# Fitting an antibody to a DUF3019 protein

An arginine stands out on the strands that form this binding site, a long, positively charged side chain among threonines, asparagines and greasy residues. It belongs to the target, a DUF3019 domain-containing protein from Thalassotalea. The binder is an antibody Fv. All structures and binding outcomes here are computed, not measured.

Target sequence: MRFKLGVKRWLLIAGILSQPLVNAQEVVLNISPTICIVNKMGEPCTMTVNVNWQTPNAGNYCLYQDAEQLTCWQNTASIATRLNIHLQQNMMFSLRDQETILAQKQIRVNASAPRKFRRKLRAQWSVF

Starting antibody: VH: QVQLQQPGAELVKPGASVKLSCKASGYSFEYDATHWVKQRPGHGLEWIGEIVVSEDYINYNEKIQKKATLTADKSSSTAFMQLSSLTSEDSAVYYCARTSHYNPTMVWGAGTTVTVSS VL: DILLTQSPAILSVSPGERVSFSCRASQSVGKFLHWYQQRTNGSPRLLIKYGTTLESGIPSRFSGSGSGTDFTLSINSVESEDIANYYCQQILITPLTFGSGTKLEIK

Modelled complex:
Amino acid sequence: MRFKLGVKRWLLIAGILSQPLVNAQEVVLNISPTICIVNKMGEPCTMTVNVNWQTPNAGNYCLYQDAEQLTCWQNTASIATRLNIHLQQNMMFSLRDQETILAQKQIRVNASAPRKFRRKLRAQWSVF
Amino acid sequence: QVQLQQPGAELVKPGASVKLSCKASGYSFEYDATHWVKQRPGHGLEWIGEIVVSEDYINYNEKIQKKATLTADKSSSTAFMQLSSLTSEDSAVYYCARTSHYNPTMVWGAGTTVTVSS
Amino acid sequence: DILLTQSPAILSVSPGERVSFSCRASQSVGKFLHWYQQRTNGSPRLLIKYGTTLESGIPSRFSGSGSGTDFTLSINSVESEDIANYYCQQILITPLTFGSGTKLEIK
Repeated sequence: MRFKLGVKRWLLIAGILSQPLVNAQEVVLNISPTICIVNKMGEPCTMTVNVNWQTPNAGNYCLYQDAEQLTCWQNTASIATRLNIHLQQNMMFSLRDQETILAQKQIRVNASAPRKFRRKLRAQWSVF
Repeated sequence: QVQLQQPGAELVKPGASVKLSCKASGYSFEYDATHWVKQRPGHGLEWIGEIVVSEDYINYNEKIQKKATLTADKSSSTAFMQLSSLTSEDSAVYYCARTSHYNPTMVWGAGTTVTVSS
Repeated sequence: DILLTQSPAILSVSPGERVSFSCRASQSVGKFLHWYQQRTNGSPRLLIKYGTTLESGIPSRFSGSGSGTDFTLSINSVESEDIANYYCQQILITPLTFGSGTKLEIK
């Protein structure tokens, strides 16, 4: 039996592992606000958010809401913009390079307390 | 109901400046976005920018040569756009419009017609 | 920036005909697209919000369809009062952008 594997192993050894430069720049994704308020849970929530992101290198990046692509930028290393979103539940927003998630942020949907319950609680706690 | 009041017309000379006003009726002025939109005669609509007083936020359309300066006066619920170094290309109707954080549907003013006489 | 392409530039039709206006976005805007009517010397008047929702007070002969990149405004029986320019607007992301418009004429 003959082995012919020696040549392929030399290609692996030829890689001098120079330490990669420590990447001092990281991917940053900021979205604010992070809470969308509805009157009653289950209602759709529409909100304007500020979106800021930065990457070490210019590239083609997309912002996703869970699995749905919202918008993309070409040959861009940073963005600051305002974006309108629809939510019905807590959802994860992610900045992606194609399918690779680079950063993510959860936006939550919260219900405000009904007005009559807030007044009742206030009256019980507001004195003293 | 929110309404936006704009003066009907401004006649200005080339090279001058003009300050356009947009008076909001309502208590939400501080938290809402006020947008400005340009429409030249025979042309479409062009978004100039927006201002949000409570956030100290101003955003301009970067594709347009910056001629506009957006300001606001919270106490009078009035937004302003100053246009500088006017030319005939600045003759247009200038609309203000309002959106809120939870309703991005614009409420439009009647527009101010700016005429730059050459 | 999201480019909105409207076609055709001009529609000439007879009263009572059905017409459709097209708006195509360079990237998906989801449902964040509005349609406006603008009569001569008038402000933009909201007709359809979020691609498909008829604005309160707008005649039911107006309708909207589509999502993502392809949107259609329709008038099922054109009336003389519908002579105007029609614009689409994306409201997903700033800078907000408008289509170049379609002019509706009545023969």

Antibody residues are marked HC (heavy chain) or LC (light chain) and numbered sequentially along each chain; unmarked residues are the target's.

At the start, HC Glu50 and HC Glu55 form salt bridges with that arginine, Arg82. CDR-H3 lies along Thr46 to Thr48, CDR-L3 follows Thr81 to Asn84, and LC Phe32 covers Asn84 to His86. Each design is built on the running best, initially this antibody, and compared with it.

## HC p.Tyr102Ile / LC p.Phe32Tyr

What happens when CDR-H3 loses a ring and CDR-L1 gains a hydroxyl? The predicted loss is large. HC Tyr102 rests against Met47, whereas isoleucine only grazes Thr46. LC Tyr32 adds a hydrogen bond to the His86 backbone but no longer stacks against that residue. Either substitution could be responsible.

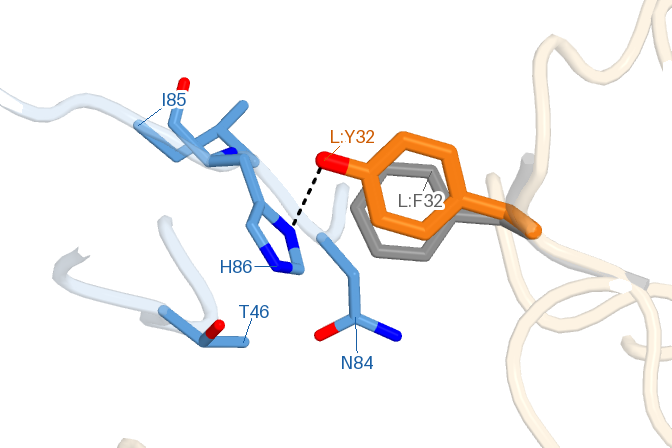
LC p.Phe32Tyr near Asn84, Ile85 and His86, with the old side chain gray, the new one orange and target residues blue. Only one of the repeated predictions is pictured each time, with dashes for its possible hydrogen bonds; a bond that most other predictions lack is treated as absent in the text.

## HC p.His101Ile / HC p.Asn103Asp / LC p.Ile93Thr

How do isoleucine and aspartate in CDR-H3 fare alongside threonine in CDR-L3? They underperform in silico. HC Ile101 keeps the backbone pairing with Thr48 and adds contact with Pro33, while HC 103 stays unengaged. LC Thr93 trades hydrophobic contact with Trp73, Thr81 and Leu83 for hydrogen bonds to Thr81 and the Arg82 backbone, perhaps a poor exchange. LC Thr94 also loses a bond to that backbone.

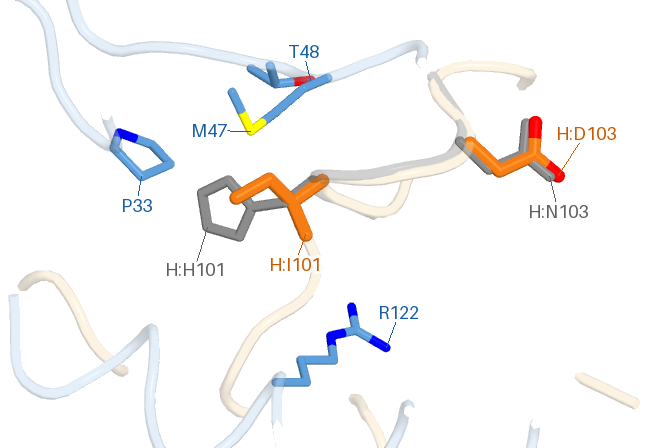
HC p.His101Ile / HC p.Asn103Asp near Pro33, Met47 and Thr48, with the old binder laid onto the new pose.

## LC p.Leu92Asn / LC p.Thr94Gln

What about two amide side chains in CDR-L3? The calculation strongly disfavors them. LC Leu92 leans on Leu83 and pairs with the Asn84 backbone, and LC Thr94 hydrogen-bonds to Thr81 and Arg82. Their replacements hardly reach these partners, and LC Ile93 loses its packing too. The loop appears to loosen from the strand, despite new heavy-chain contacts with Thr81 and Arg82.

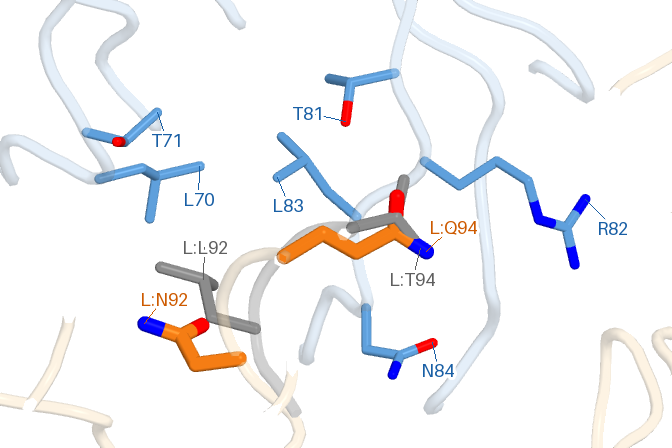
LC p.Leu92Asn / LC p.Thr94Gln beside the stretch from Thr81 to Asn84.

## HC p.Tyr57Leu / LC p.Ile93Trp

How does leucine in CDR-H2 combine with tryptophan in CDR-L3? The design underperforms badly in silico. HC Leu57 still meets Arg82, and LC Trp93 adds Leu63 and Thr71 to the isoleucine's partners. These contacts do not explain the loss, though leucine lacks the aromatic face that often suits an arginine.

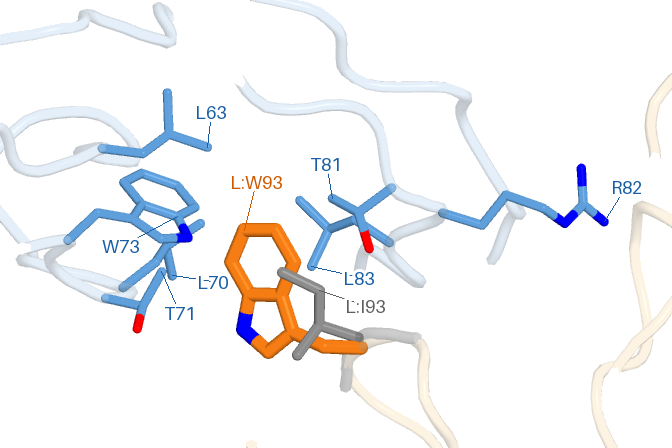
LC p.Ile93Trp among Leu63, Thr71, Trp73, Thr81 and Leu83.

## LC p.Ile91Arg / LC p.Ile93Leu

What if CDR-L3 takes an arginine and a leucine? A large predicted loss follows. Originally, the LC Ile91 backbone bonds to Asn84 and LC Ile93 sits against Trp73, Thr81 and Leu83. The new complex cannot be modelled reliably, so the cause remains open.

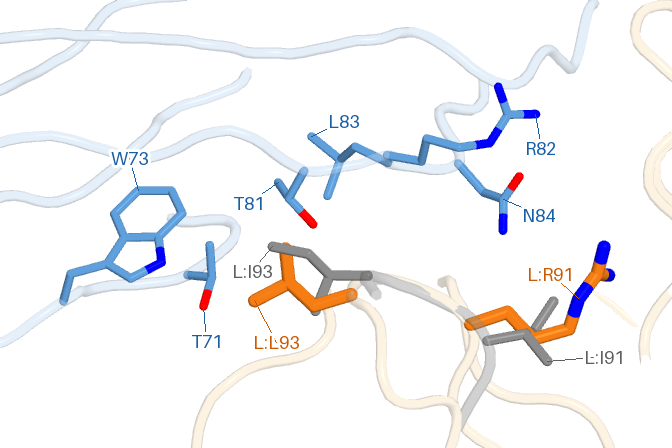
LC p.Ile91Arg / LC p.Ile93Leu near Trp73, Thr81, Leu83 and Asn84.

## LC p.Ser28Asp / LC p.Ile93Val

How does the light chain respond to aspartate at 28 and valine at 93? The pair is heavily disfavored by the calculation. LC 28 only brushes Leu70 either way. LC Val93, one carbon smaller, keeps Leu83 and finds Thr71 but gives up Trp73 and Thr81, so it may underfill the patch. LC Gln27 gains a bond to the Leu70 backbone.

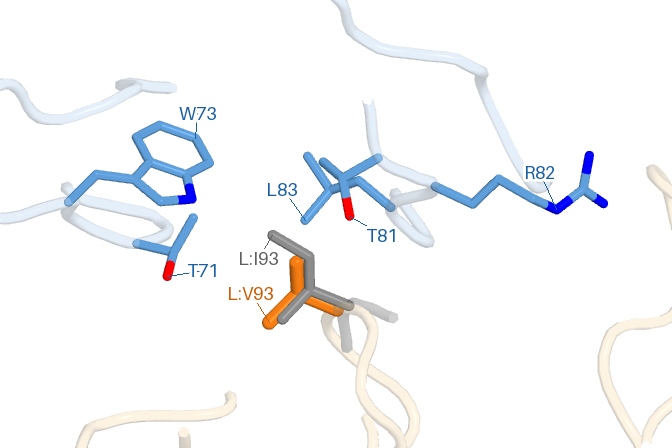
LC p.Ile93Val near Thr71, Trp73, Thr81 and Leu83.

## HC p.Val52Ile / LC p.Phe32Tyr

What does tyrosine at LC 32 do when paired with isoleucine in CDR-H2? The result is a large predicted loss. HC 52 stays at the fringe of Arg82. The tyrosine retains the phenylalanine's partners and bonds to the His86 backbone, so the contacts offer no explanation. Its presence in two losing designs casts suspicion on it, without isolating it.

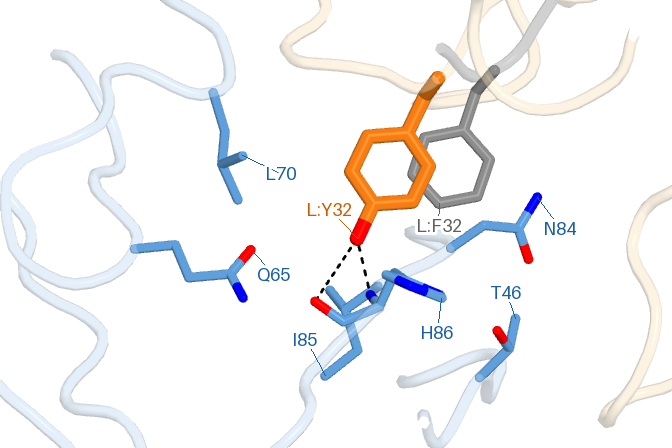
LC p.Phe32Tyr with Asn84, Ile85 and His86.

## HC p.Tyr57Phe / HC p.His101Gln

What comes of phenylalanine in CDR-H2 and glutamine in CDR-H3? This design outperforms in silico and becomes the running best. HC Phe57 stays against Arg82, suggesting the hydroxyl is dispensable. HC Gln101 preserves the histidine's backbone pairing with Thr48, adds further hydrogen bonds there and reaches Pro33. A flexible amide plausibly suits this polar strand, though the substitutions share the credit.

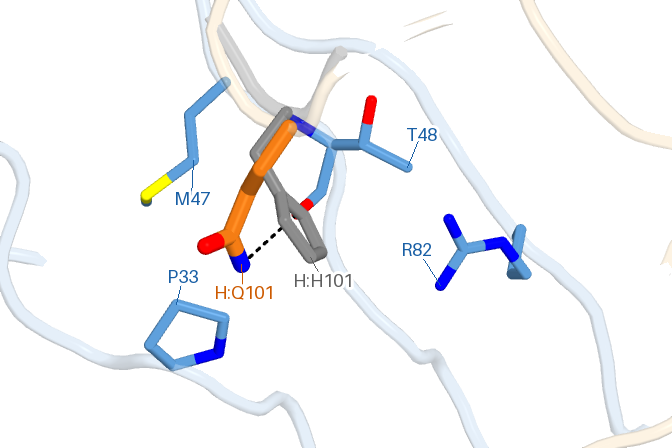
HC p.His101Gln near Pro33, Met47 and Thr48.

## HC p.Tyr102Thr / LC p.Phe32Ser / LC p.Ile93Leu

What if two rings become small polar groups and LC 93 becomes leucine? The design falls far behind in silico. In the running best, HC Tyr102 covers Cys36 and Met47, LC Phe32 covers Asn84 to His86, and LC Ile93 reaches Trp73, Thr81 and Leu83. No trustworthy arrangement emerges for the replacements, so lost aromatic surface is only a possible cause.

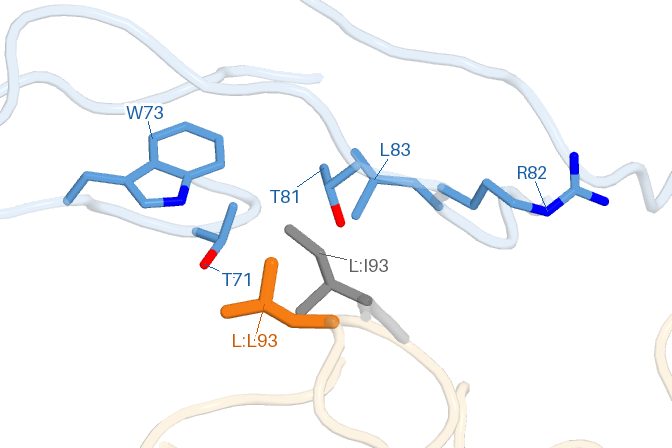
LC p.Ile93Leu near Trp73, Thr81 and Leu83.

## HC p.Pro104Val / LC p.Gln27Lys

How do valine in CDR-H3 and lysine in CDR-L1 compare? The calculation disfavors them by a wide margin. HC Pro104 touches Thr46 and Asn84, but valine keeps only Asn84 and may leave the loop less rigid. LC Gln27, which bonds to the Cys72 backbone in the running best, gives way to a lysine that merely skims it.

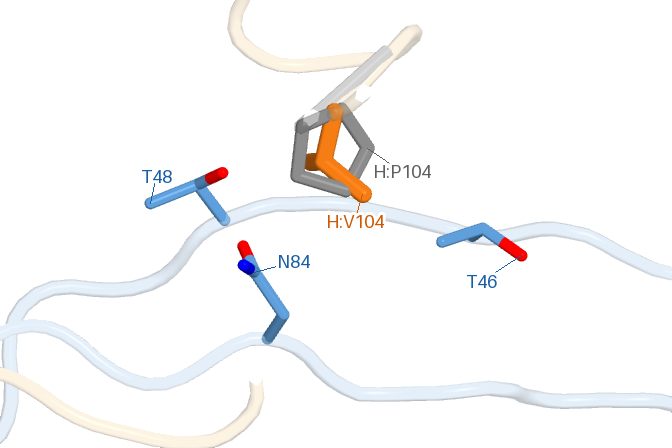
HC p.Pro104Val near Thr46, Thr48 and Asn84.

## HC p.Phe57Trp / LC p.Leu92Phe

What do bulkier aromatics at HC 57 and LC 92 bring? They give a predicted gain, and both enter the running best. HC Trp57 extends from Arg82 onto Ala80 and Thr81. LC Phe92 keeps Leu83 and the Asn84 backbone pairing while reaching Leu70. Broader coverage probably outweighs the lost contacts of LC Gln27 with Cys72 and LC Ile93 with Trp73.

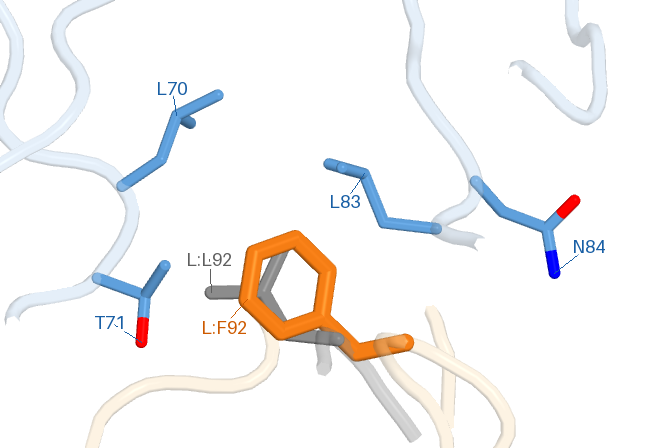
LC p.Leu92Phe among Leu70, Thr71, Leu83 and Asn84.

## HC p.Gln101Glu / LC p.Phe32Leu

What about glutamate in CDR-H3 with leucine in CDR-L1? The predicted loss is steep. HC Glu101 keeps Pro33 and the backbone pairing, but lacks glutamine's side-chain donor and loses its bond to the Thr48 backbone. LC Leu32 retains Asn84 alone, abandoning Thr46, Ile85 and His86, and LC Phe92 slips from Leu83 toward Thr71. Both substitutions plausibly contribute.

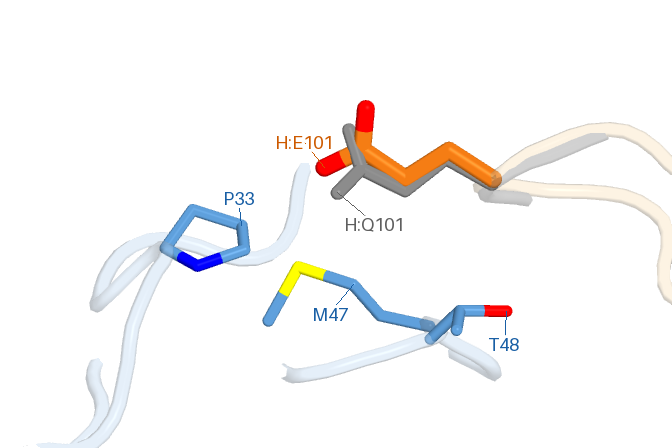
HC p.Gln101Glu beside Pro33, Met47 and Thr48.

## HC p.Ser28Asp / LC p.Ile91Ser / LC p.Phe92Val

How does aspartate in CDR-H1 fare with two smaller CDR-L3 residues? The combination underperforms sharply in silico. HC 28 makes no lasting contact either way. LC Ser91 and LC Val92 preserve the backbone bonds to Asn84, but valine gives up Leu70 and Leu83, and CDR-H3 loses touch with Pro33, Cys36 and Asn84. Those backbone bonds seem to need surrounding bulk.

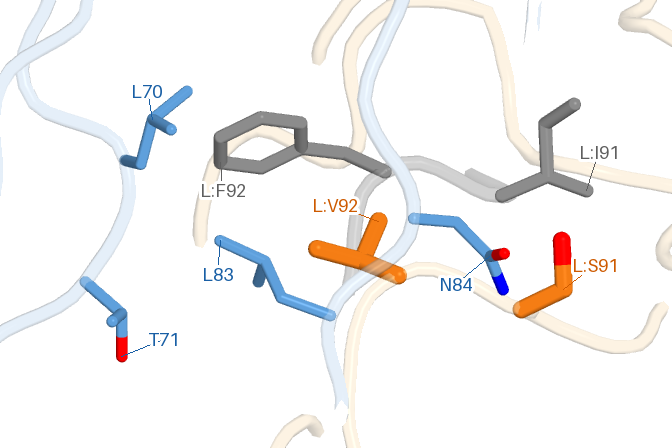
LC p.Ile91Ser / LC p.Phe92Val near Leu70, Leu83 and Asn84.

## HC p.Glu50Asp / HC p.Ser100Asp / LC p.Ile93Thr

What happens with two heavy-chain aspartates and threonine at LC 93? The calculation strongly disfavors the set. HC Asp50 maintains the Arg82 salt bridge, and HC Asp100 forms one with Arg122 where serine only grazed Thr48. LC Thr93 again swaps packing for hydrogen bonds, and HC Tyr102 leaves Cys36. The added polar contacts may not repay the cost of shedding water.

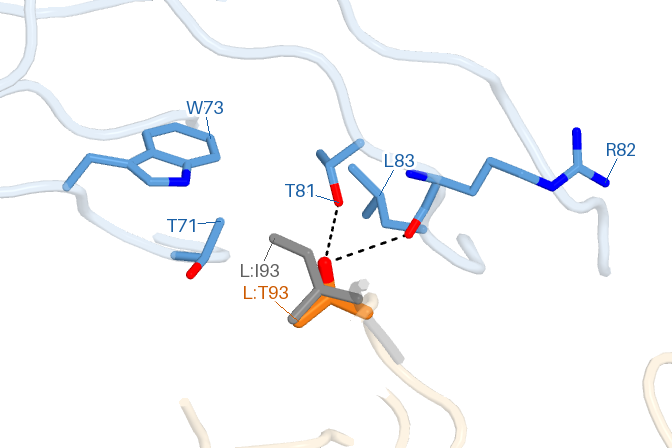
LC p.Ile93Thr near Thr81, Arg82 and Leu83.

## HC p.Val52His / LC p.Ile93Met

What follows from histidine in CDR-H2 and methionine in CDR-L3? The outcome is a predicted loss. HC 52 remains peripheral to Arg82, and LC Met93 keeps Thr81 and Leu83. However, the antibody settles differently: HC Trp57 leaves Ala80 and Thr81, and LC Phe92 exchanges Leu83 for Thr71. The cost may lie with these neighbors.

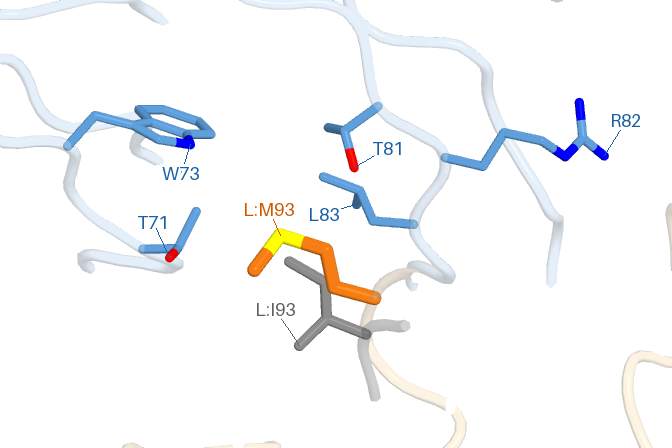
LC p.Ile93Met near Thr81, Arg82 and Leu83.

## LC p.Gly30Lys / LC p.Lys31Asn / LC p.Ile91Phe

What if CDR-L1 takes lysine and asparagine while LC 91 becomes phenylalanine? The design is favored by the calculation and becomes the running best. Where glycine had no stable partner, LC Lys30 forms a salt bridge with Glu68. LC Asn31 preserves the old lysine's hydrogen bond and packing with His86, and LC Phe91 keeps the backbone bond to Asn84.

The antibody also repositions. LC Gln27 bonds to the Leu70 backbone and LC Tyr50 meets His86, while HC Pro104 and LC Phe32 release Thr46. The salt bridge is an attractive explanation, but its effect is not isolated.

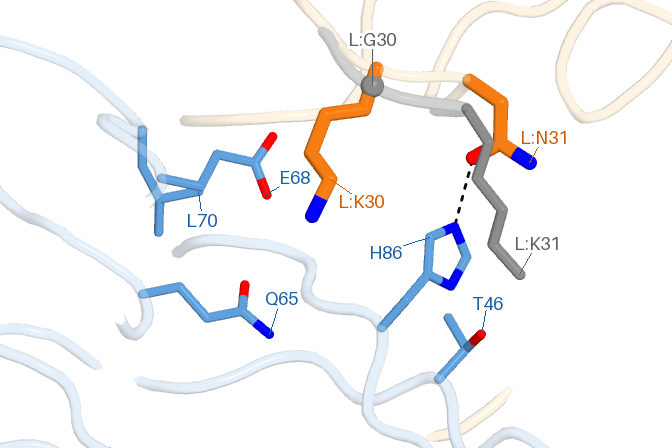
LC p.Gly30Lys / LC p.Lys31Asn near Glu68, Leu70 and His86.

## The resulting antibody

The overall best carries HC p.Tyr57Trp / HC p.His101Gln / LC p.Gly30Lys / LC p.Lys31Asn / LC p.Ile91Phe / LC p.Leu92Phe. It far outperforms the starting antibody in silico, and its interface is modelled with confidence.

Final antibody: VH: QVQLQQPGAELVKPGASVKLSCKASGYSFEYDATHWVKQRPGHGLEWIGEIVVSEDWINYNEKIQKKATLTADKSSSTAFMQLSSLTSEDSAVYYCARTSQYNPTMVWGAGTTVTVSS VL: DILLTQSPAILSVSPGERVSFSCRASQSVKNFLHWYQQRTNGSPRLLIKYGTTLESGIPSRFSGSGSGTDFTLSINSVESEDIANYYCQQFFITPLTFGSGTKLEIK

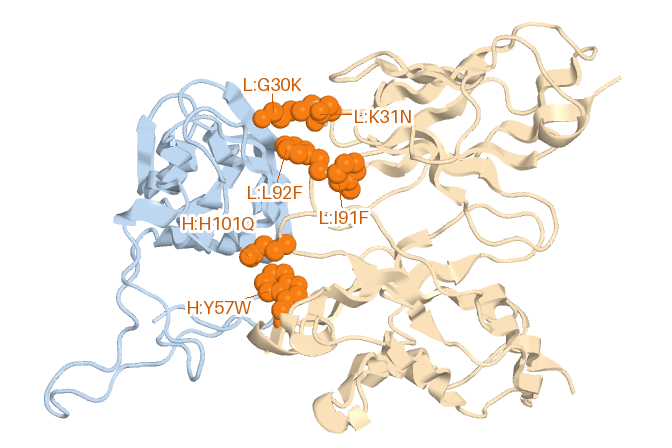
The whole final complex, with the target pale blue, the binder pale orange and side chains that differ from the start as orange spheres.

## What this target wants

The predictions favor a CDR-L3 that hydrogen-bonds along Thr81 to Asn84, supported by hydrophobic bulk: phenylalanines at LC 91 and 92, isoleucine at LC 93 and threonine at LC 94. Around Arg82, they favor the HC Glu50 salt bridge and a broad aromatic at HC 57. HC Glu55 ends up bonded to Asn50.

In CDR-H3, the favored arrangement is an amide at HC 101 for Thr48, tyrosine at HC 102 over Cys36 and Met47, and proline at HC 104. In CDR-L1, it is a positive charge at LC 30 for Glu68, a hydrogen-bonding side chain at LC 31 for His86, and phenylalanine at LC 32.

The calculations argue against shrinking the aromatics, making CDR-L3 more polar or trading packing for extra hydrogen bonds. Every design replacing LC Ile93 or LC Phe32 shows a predicted loss. Since substitutions always come in groups, these preferences remain inferences about individual positions.